Our target is a DUF6841 domain-containing protein from Actinomycetes, possibly just one domain of it: MSSEAIPSQPGAHPKVHAAEMKGGTDMGGSREDAVRDEVGHWFFDDYLPTWVAVGSGAIPRGPEFILDYWAAPLHISGPASRDSLLDGDAVIGWLERHQAALRAQGYSYTAVPDSRMVFYHDAGVAIEVIWSRRRVDDSEIERLAVHFEVARESAGWRVVGIQHASTTADSLSTVWQAAS

Our starting binder is a nanobody, numbered straight along its chain: QVQLVESGGGPVEAGGSLRLSCAASGRTFRIFAIAWFRQAPGKEREFLSVLGWIGGRTSIADSVKGRFTMSRDPAKITVYLQMNGLKPEDTAVYYCAALGVVFEGSRYRAEEYKDWGQGTQVTVSS

Predicted starting complex, target first:
Amino acid sequence: MSSEAIPSQPGAHPKVHAAEMKGGTDMGGSREDAVRDEVGHWFFDDYLPTWVAVGSGAIPRGPEFILDYWAAPLHISGPASRDSLLDGDAVIGWLERHQAALRAQGYSYTAVPDSRMVFYHDAGVAIEVIWSRRRVDDSEIERLAVHFEVARESAGWRVVGIQHASTTADSLSTVWQAAS
Amino acid sequence: QVQLVESGGGPVEAGGSLRLSCAASGRTFRIFAIAWFRQAPGKEREFLSVLGWIGGRTSIADSVKGRFTMSRDPAKITVYLQMNGLKPEDTAVYYCAALGVVFEGSRYRAEEYKDWGQGTQVTVSS
């Protein structure tokens, strides 16, 4: 038997239950497996698809959705800029500018050639990915290696820090070795 | 475009079991979720189960909870629907489908799925 039931959803949706995730459930290593599973599903099955749907214009939501996923304050660091986003309005503004720029280039979806996770403790992980941002015809707008610091806050999991670099690689081990 | 091919349907006696398979190929980078639906004669398509393509989370409709289980092979190219305790009312064409746009409720609505398999018939005799 798998994990806990999903809360009721509004509208005409059928009632559903989340299947319990496979993995250990004792002290130490089993706890780690449960946390990795929970945060990984939050990131890849909730955050990423939502970011893509809004960013591509596939659904008509405003950029404020991001505060369900990104903390304020937030530091975003890349080769061209370092941004210290001190409150929710700054975080929303940063996202709006960047997604608008992607939409102007025909952004349709993100492919994920690689990902990995570092477990720190029950309330903190890092998630690292290769993002390939693509147009509807599969041509690539940009490819990034991204490091997300992720923490469990009172309202749920949140991204609390972002580091990124441009890359041409499919593998994180190649990028960070090559980039250093 | 994602291509989906179902298999594993057929006749089965009440109380029996079947395992359906769905092989996904093509532009699978675009998928965020893959789901099973069924359609009995004269009825609308009914949501059964969904698996998050990248994150692997599964959800299952209350109507089949405890009897049906969705899973995926280690190579992540085939998903399965294990059906136990089958009843005559489970008789239907079973479809897998792929979803590329996710928002609240979209995983559970057939009209949001753009890529569909051809379906496999399951017939449960009394």

Let's walk around the site. The binder's CDR1 meets target Tyr109, Val136 and Asp138, and lays a ring against Leu48, Pro49 and Val52. CDR2 sits by the helix carrying target His41, Phe44 and Asp45, then joins the framework in pairing, backbone to backbone, with target Lys15, His17 and Ala19. CDR3 reaches from target Pro14 across to Ile59.

Every structure and outcome here is a computed prediction, and none comes from an assay. Each mutant carries one swap in the binder and is compared with the working design, the best we have at that point.

## Histidine at position 109

We begin in CDR3 with p.Arg109His, and computed binding goes down sharply. The arginine has no stable contact with the target, and the histidine only grazes target Ala12. The larger changes are in CDR2: binder Ile54 gains contact with target Val112, but the backbone hydrogen bonds from binder Gly55 to target His41 and Asp45, and from Gly56 to Asp45, disappear. Perhaps the arginine supports the binder's loops indirectly. We keep it.

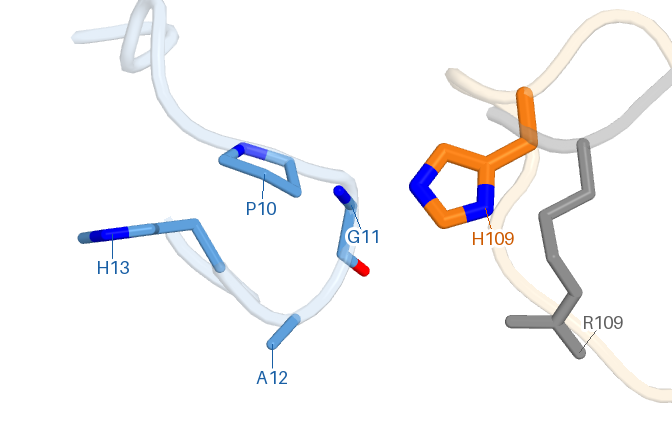
The p.Arg109His swap near target Pro10, Gly11, Ala12 and His13, with the old side chain gray, the new one orange and target residues blue. Here and below, any dashes link polar atoms that lie close in one sampled model; the text counts only contacts that most of the models share.

## Valine at position 56

In CDR2, p.Gly56Val is predicted to weaken binding greatly. The glycine's backbone hydrogen-bonds to target Asp45, whereas with valine the model cannot place the binder reliably. Glycine takes little room and allows backbone angles that a branched residue resists, and this loop may need either property.

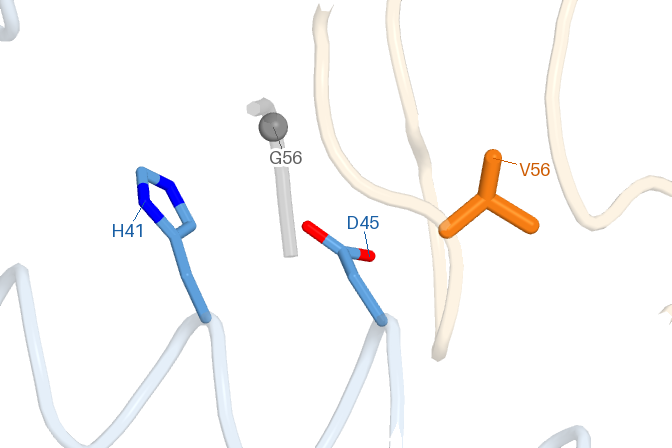
The p.Gly56Val mutant overlaid on the earlier pose, beside target His41 and Asp45.

## Leucine at position 32

With p.Phe32Leu in CDR1, the modelled interaction gets much weaker. The phenylalanine rests against target Leu48, Pro49 and Val52, and the leucine mutant has no trustworthy pose. Leucine is hydrophobic too, so this patch probably wants the reach and flat face of a ring.

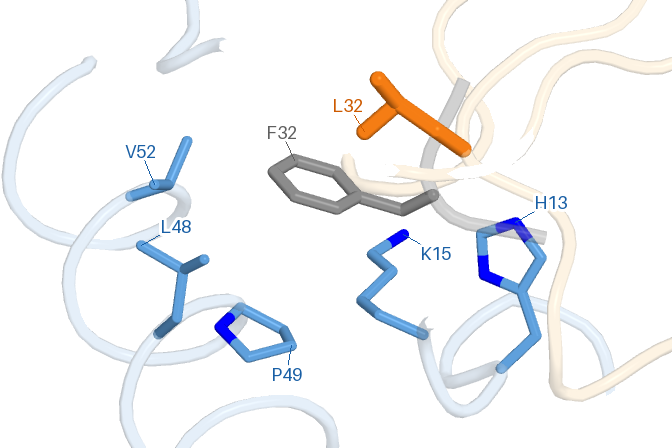
The p.Phe32Leu swap with target His13, Lys15, Leu48, Pro49 and Val52.

## Tyrosine at position 32

At the same position, p.Phe32Tyr is predicted to strengthen binding. Tyrosine keeps the contacts with target Leu48, Pro49 and Val52 and adds a hydrogen bond to the backbone of target Thr110. The likely lesson is that the ring preserves the hydrophobic fit while its hydroxyl finds a polar partner at the edge. This mutant becomes the working design.

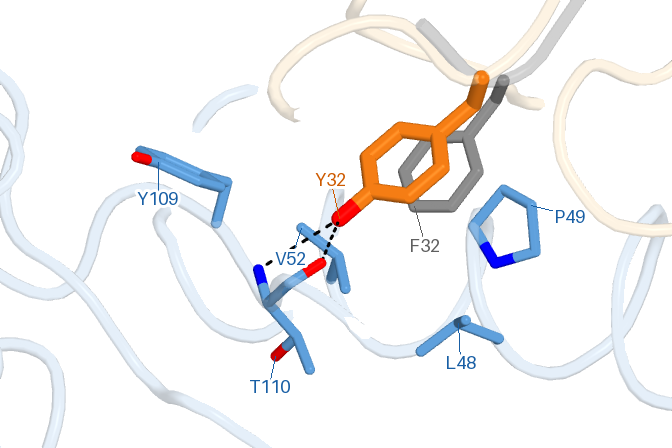
The p.Phe32Tyr swap among target Leu48, Pro49, Val52, Tyr109 and Thr110.

## Tryptophan at position 29

Nearby in CDR1, p.Phe29Trp makes the nanobody far less likely to bind, by the model. In the working design the phenylalanine leans on target Ala111. With tryptophan no dependable arrangement emerges, possibly because the double ring is too bulky for this spot.

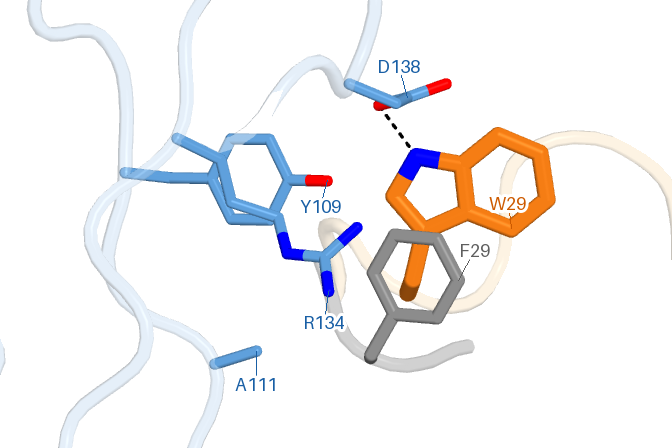
The p.Phe29Trp swap near target Tyr109, Ala111, Arg134 and Asp138.

## Serine at position 30

Computed binding goes down with p.Arg30Ser, also in CDR1. The arginine lies against target Tyr109 and hydrogen-bonds to the backbone of target Val136. Serine still touches Tyr109 but loses the bond, which plausibly accounts for the drop. The arginine stays.

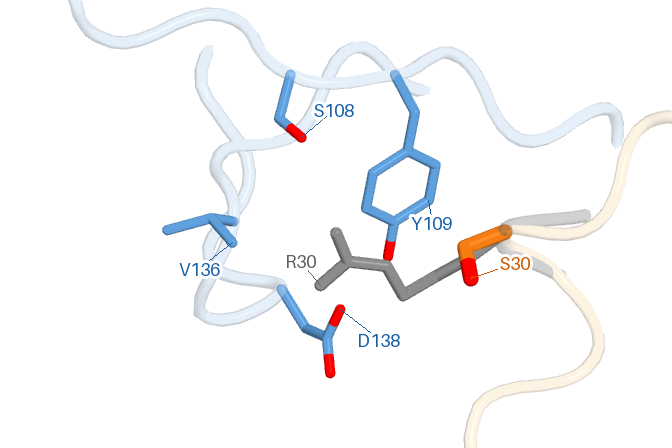
The p.Arg30Ser swap with target Ser108, Tyr109, Val136 and Asp138.

## Tryptophan at position 108

Over in CDR3, p.Tyr108Trp is predicted to weaken binding by a wide margin. The tyrosine sits against target Pro14 and Val16, while the mutant's position on the target is uncertain. The larger ring may not fit there, or the hydroxyl may be missed, and we cannot tell which.

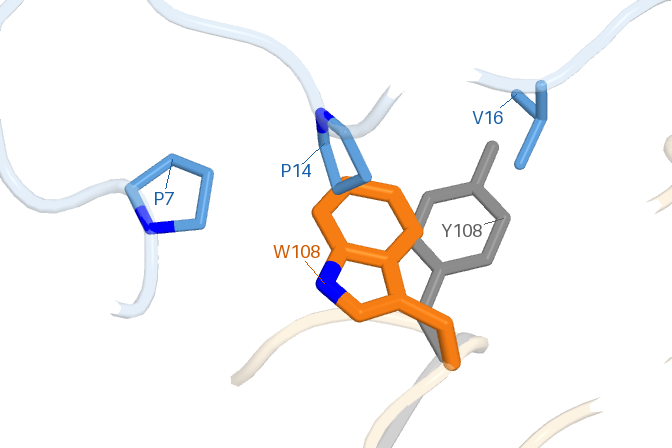
The p.Tyr108Trp mutant superimposed on the earlier pose, with target Pro7, Pro14 and Val16.

## Lysine at position 30

We return to CDR1 for p.Arg30Lys, and the modelled interaction gets far weaker. Lysine keeps the positive charge and the contact with target Tyr109, but the hydrogen bond to target Val136 goes, and binder Tyr32 loses touch with target Leu48. Since serine also drops that bond, arginine's long reach and guanidinium group seem to matter more than charge alone. The disturbance at Tyr32 may be why lysine fares so poorly.

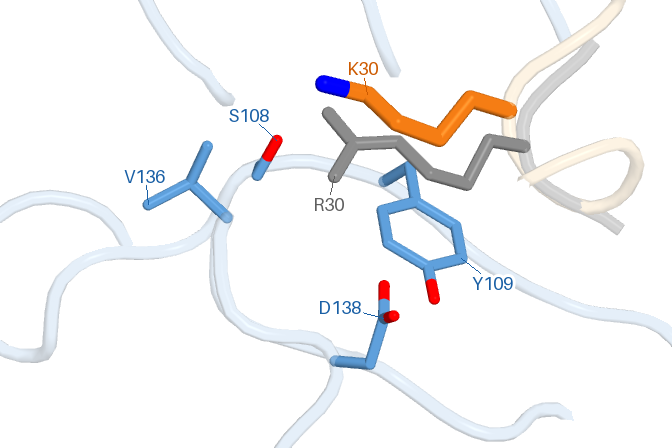
The p.Arg30Lys swap beside target Ser108, Tyr109, Val136 and Asp138.

## Histidine at position 107

After p.Arg107His in CDR3, computed binding goes down steeply. The arginine hydrogen-bonds to the backbone of target Asp45, and with histidine the model finds no convincing complex. Being shorter and mostly uncharged, histidine is probably a poor stand-in next to this acidic residue.

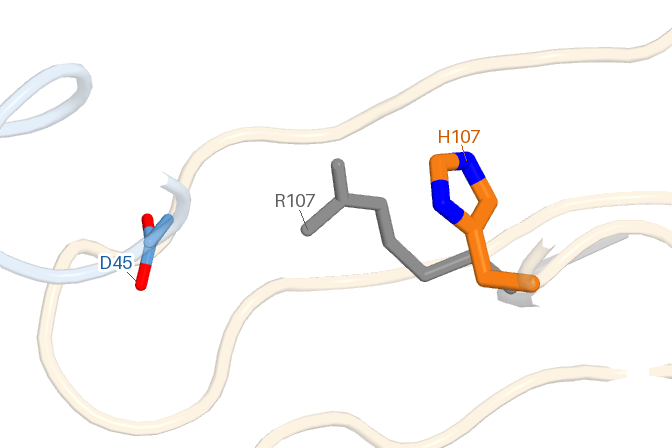
The p.Arg107His mutant placed on the earlier pose, next to target Asp45.

## Histidine at position 57

In CDR2, p.Arg57His leaves the nanobody more likely to bind, by the model. In the working design the arginine simply rests against target His41. The histidine keeps that contact, hydrogen-bonds to His41 as well, and touches target Ala18. A compact ring that can donate or accept a hydrogen bond appears to suit this space between strand and helix. We carry it forward alongside Tyr32.

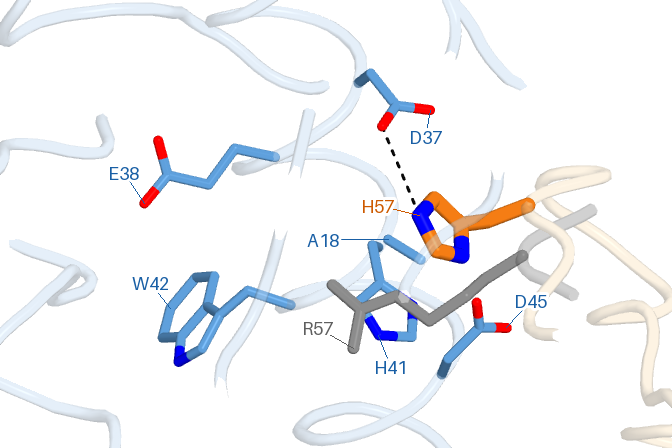
The p.Arg57His swap among target Ala18, Asp37, Glu38, His41, Trp42 and Asp45.

## Glutamine at position 29

Back in CDR1, the modelled interaction gets stronger with p.Phe29Gln. The phenylalanine, by now lying against target Tyr109 and Asp138, gives way to a glutamine that contacts Tyr109 and Ala111. Elsewhere, binder Arg107 gains a salt bridge with target Asp45. Taken with the tryptophan result, this suggests that a slim, flexible side chain fits better than a bulky ring, though the distant salt bridge may contribute. Gln29 joins the working design.

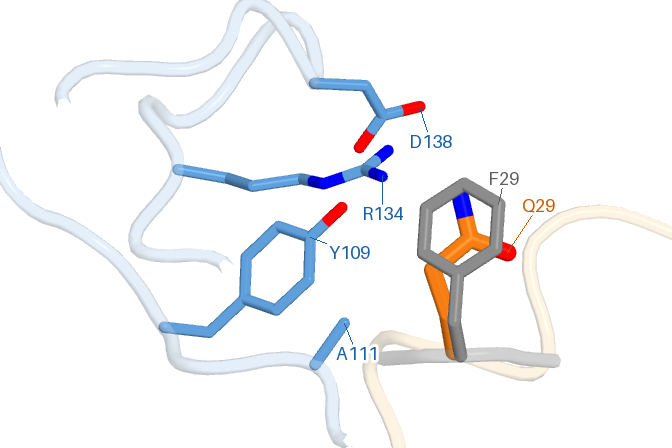
The p.Phe29Gln swap with target Tyr109, Ala111, Arg134 and Asp138.

## Aspartate at position 57

Next comes p.His57Asp in CDR2, which is predicted to weaken binding severely. The histidine touches target Ala18, Asp37 and His41 and hydrogen-bonds to His41, but the aspartate holds no lasting contact. The binder shifts, separating its Tyr32 from target Leu48, its Phe47 from Pro14 and its Ile54 from Val112. A negative charge near target Asp37 may well be repelled, a problem neither arginine nor histidine would have. We keep His57.

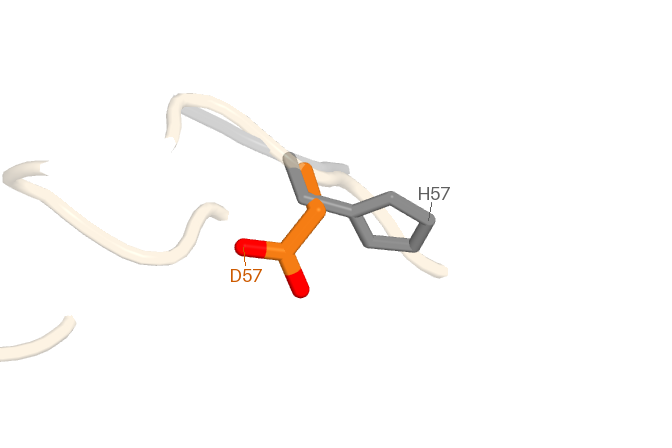
The p.His57Asp swap with the previous binder overlaid on the new pose, where no target residue is near enough to draw.

## Aspartate at position 58

One residue along, p.Thr58Asp sends computed binding far down. The threonine pairs its backbone with that of target Ala19, and the mutant yields no reliable pose. How could a side chain upset a backbone bond? Threonine favors an extended strand and aspartate much less so, which may loosen the pairing.

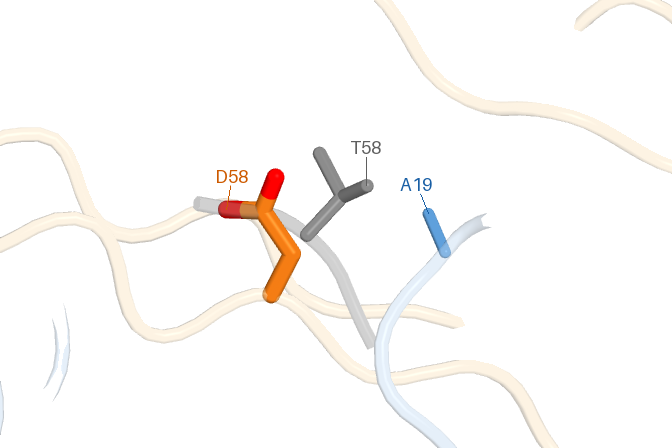
The p.Thr58Asp mutant overlaid on the earlier pose, by target Ala19.

## Phenylalanine at position 52

Still in CDR2, p.Gly52Phe makes binding much less likely, by the model. The glycine only brushes target Asp45, yet with phenylalanine the binder cannot be placed with any certainty. So light a contact explains little. There may simply be no room for a ring, either against the target or within the binder.

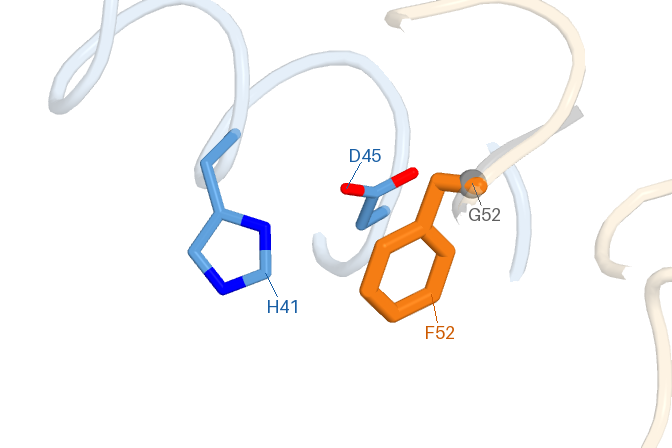
The p.Gly52Phe mutant set on the earlier pose, with target His41 and Asp45.

## Proline at position 55

The modelled interaction gets a great deal weaker with p.Gly55Pro. In the working design this CDR2 glycine just skims target Phe44, and the proline mutant has no well-defined pose. Proline restricts the backbone and removes its amide hydrogen, so it probably disrupts the shape of the loop.

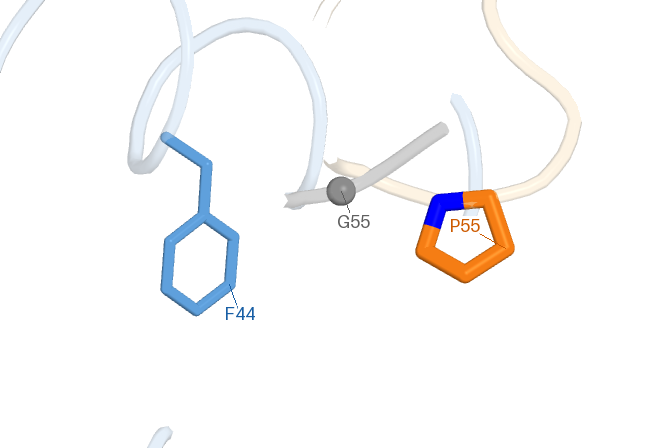
The p.Gly55Pro mutant superimposed on the earlier pose, next to target Phe44.

## Isoleucine at position 103

In CDR3, p.Phe103Ile is predicted to weaken binding. Both side chains rest on target Ile59, and in the mutant binder Arg27 even gains close contact with target Asp138. The contacts therefore don't explain the loss, although a broad ring may cover Ile59 better. Phenylalanine stays.

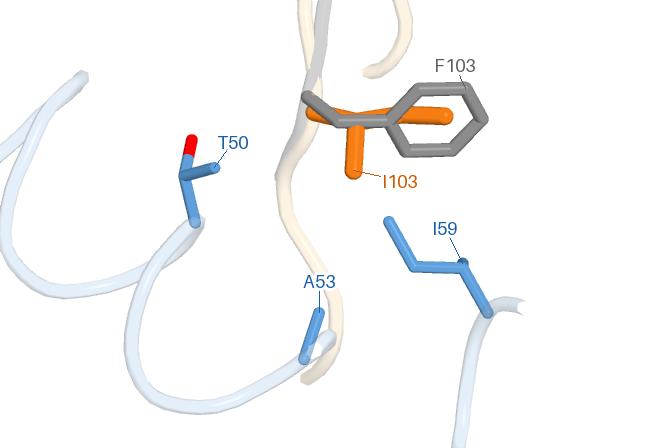
The p.Phe103Ile swap near target Thr50, Ala53 and Ile59.

## Glutamate at position 32

With p.Tyr32Glu in CDR1, computed binding goes down heavily. The tyrosine covers target Leu48, Pro49 and Val52 and bonds to the backbone of target Thr110, whereas glutamate leaves the model without a credible pose. It removes the ring, as leucine does, and also brings a charge to a hydrophobic patch, where shedding water is likely to be costly.

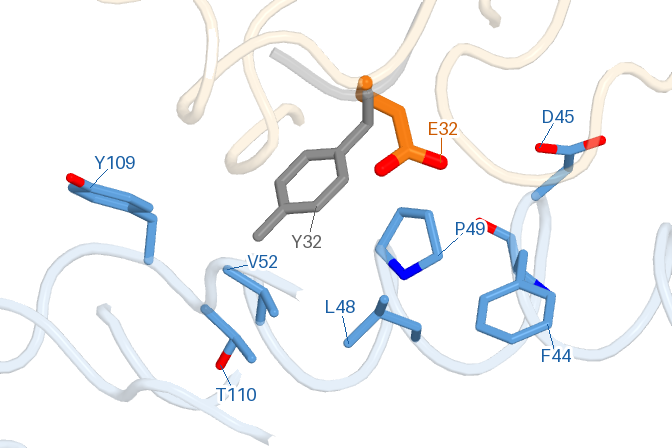
The p.Tyr32Glu mutant overlaid on the earlier pose, with target Phe44, Asp45, Leu48, Pro49, Val52, Tyr109 and Thr110.

## What this target wants

The best design overall carries p.Phe29Gln, p.Phe32Tyr and p.Arg57His: QVQLVESGGGPVEAGGSLRLSCAASGRTQRIYAIAWFRQAPGKEREFLSVLGWIGGHTSIADSVKGRFTMSRDPAKITVYLQMNGLKPEDTAVYYCAALGVVFEGSRYRAEEYKDWGQGTQVTVSS

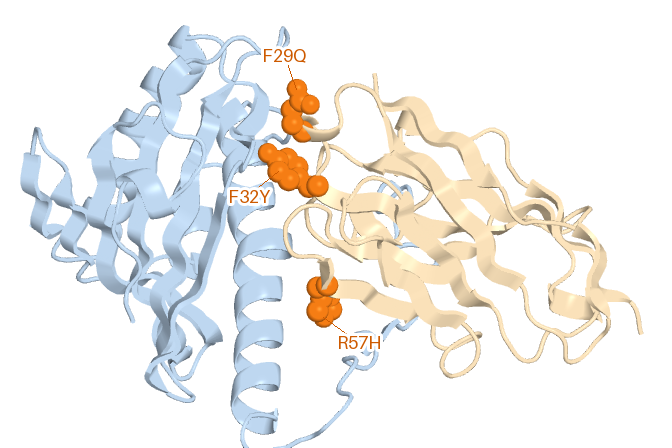
The whole final complex, with the target pale blue, the binder pale orange and the side chains that differ from the start as orange spheres.

The model is confident in this interface and rates the design far more likely to bind than the starting nanobody.

So what do the predictions favor? In CDR1, they favor an aromatic ring at binder position 32 over target Leu48, Pro49 and Val52, preferably tyrosine, which also bonds to Thr110. Beside target Tyr109 they prefer a slim glutamine at binder position 29 and an arginine at 30 that reaches the backbone of target Val136.

In CDR2, they favor histidine at 57 against target His41, glycines at 52, 55 and 56, and threonine at 58. That threonine pairs with the target's backbone, as do framework Ile60 and Asp62, which we have not varied. In CDR3, they favor Arg107 facing target Asp45, Tyr108 on target Pro14 and Val16, and Phe103 on target Ile59, along with the binder's Arg109, despite its lack of a steady contact.

The swaps to avoid, going by these predictions, are acidic residues at binder positions 32, 57 and 58, tryptophan at 29 or 108, and bulky or rigid replacements for the CDR2 glycines. Be wary of look-alikes too: lysine at 30, leucine at 32 and isoleucine at 103 each keep the general character of the original residue, and each is predicted to weaken binding.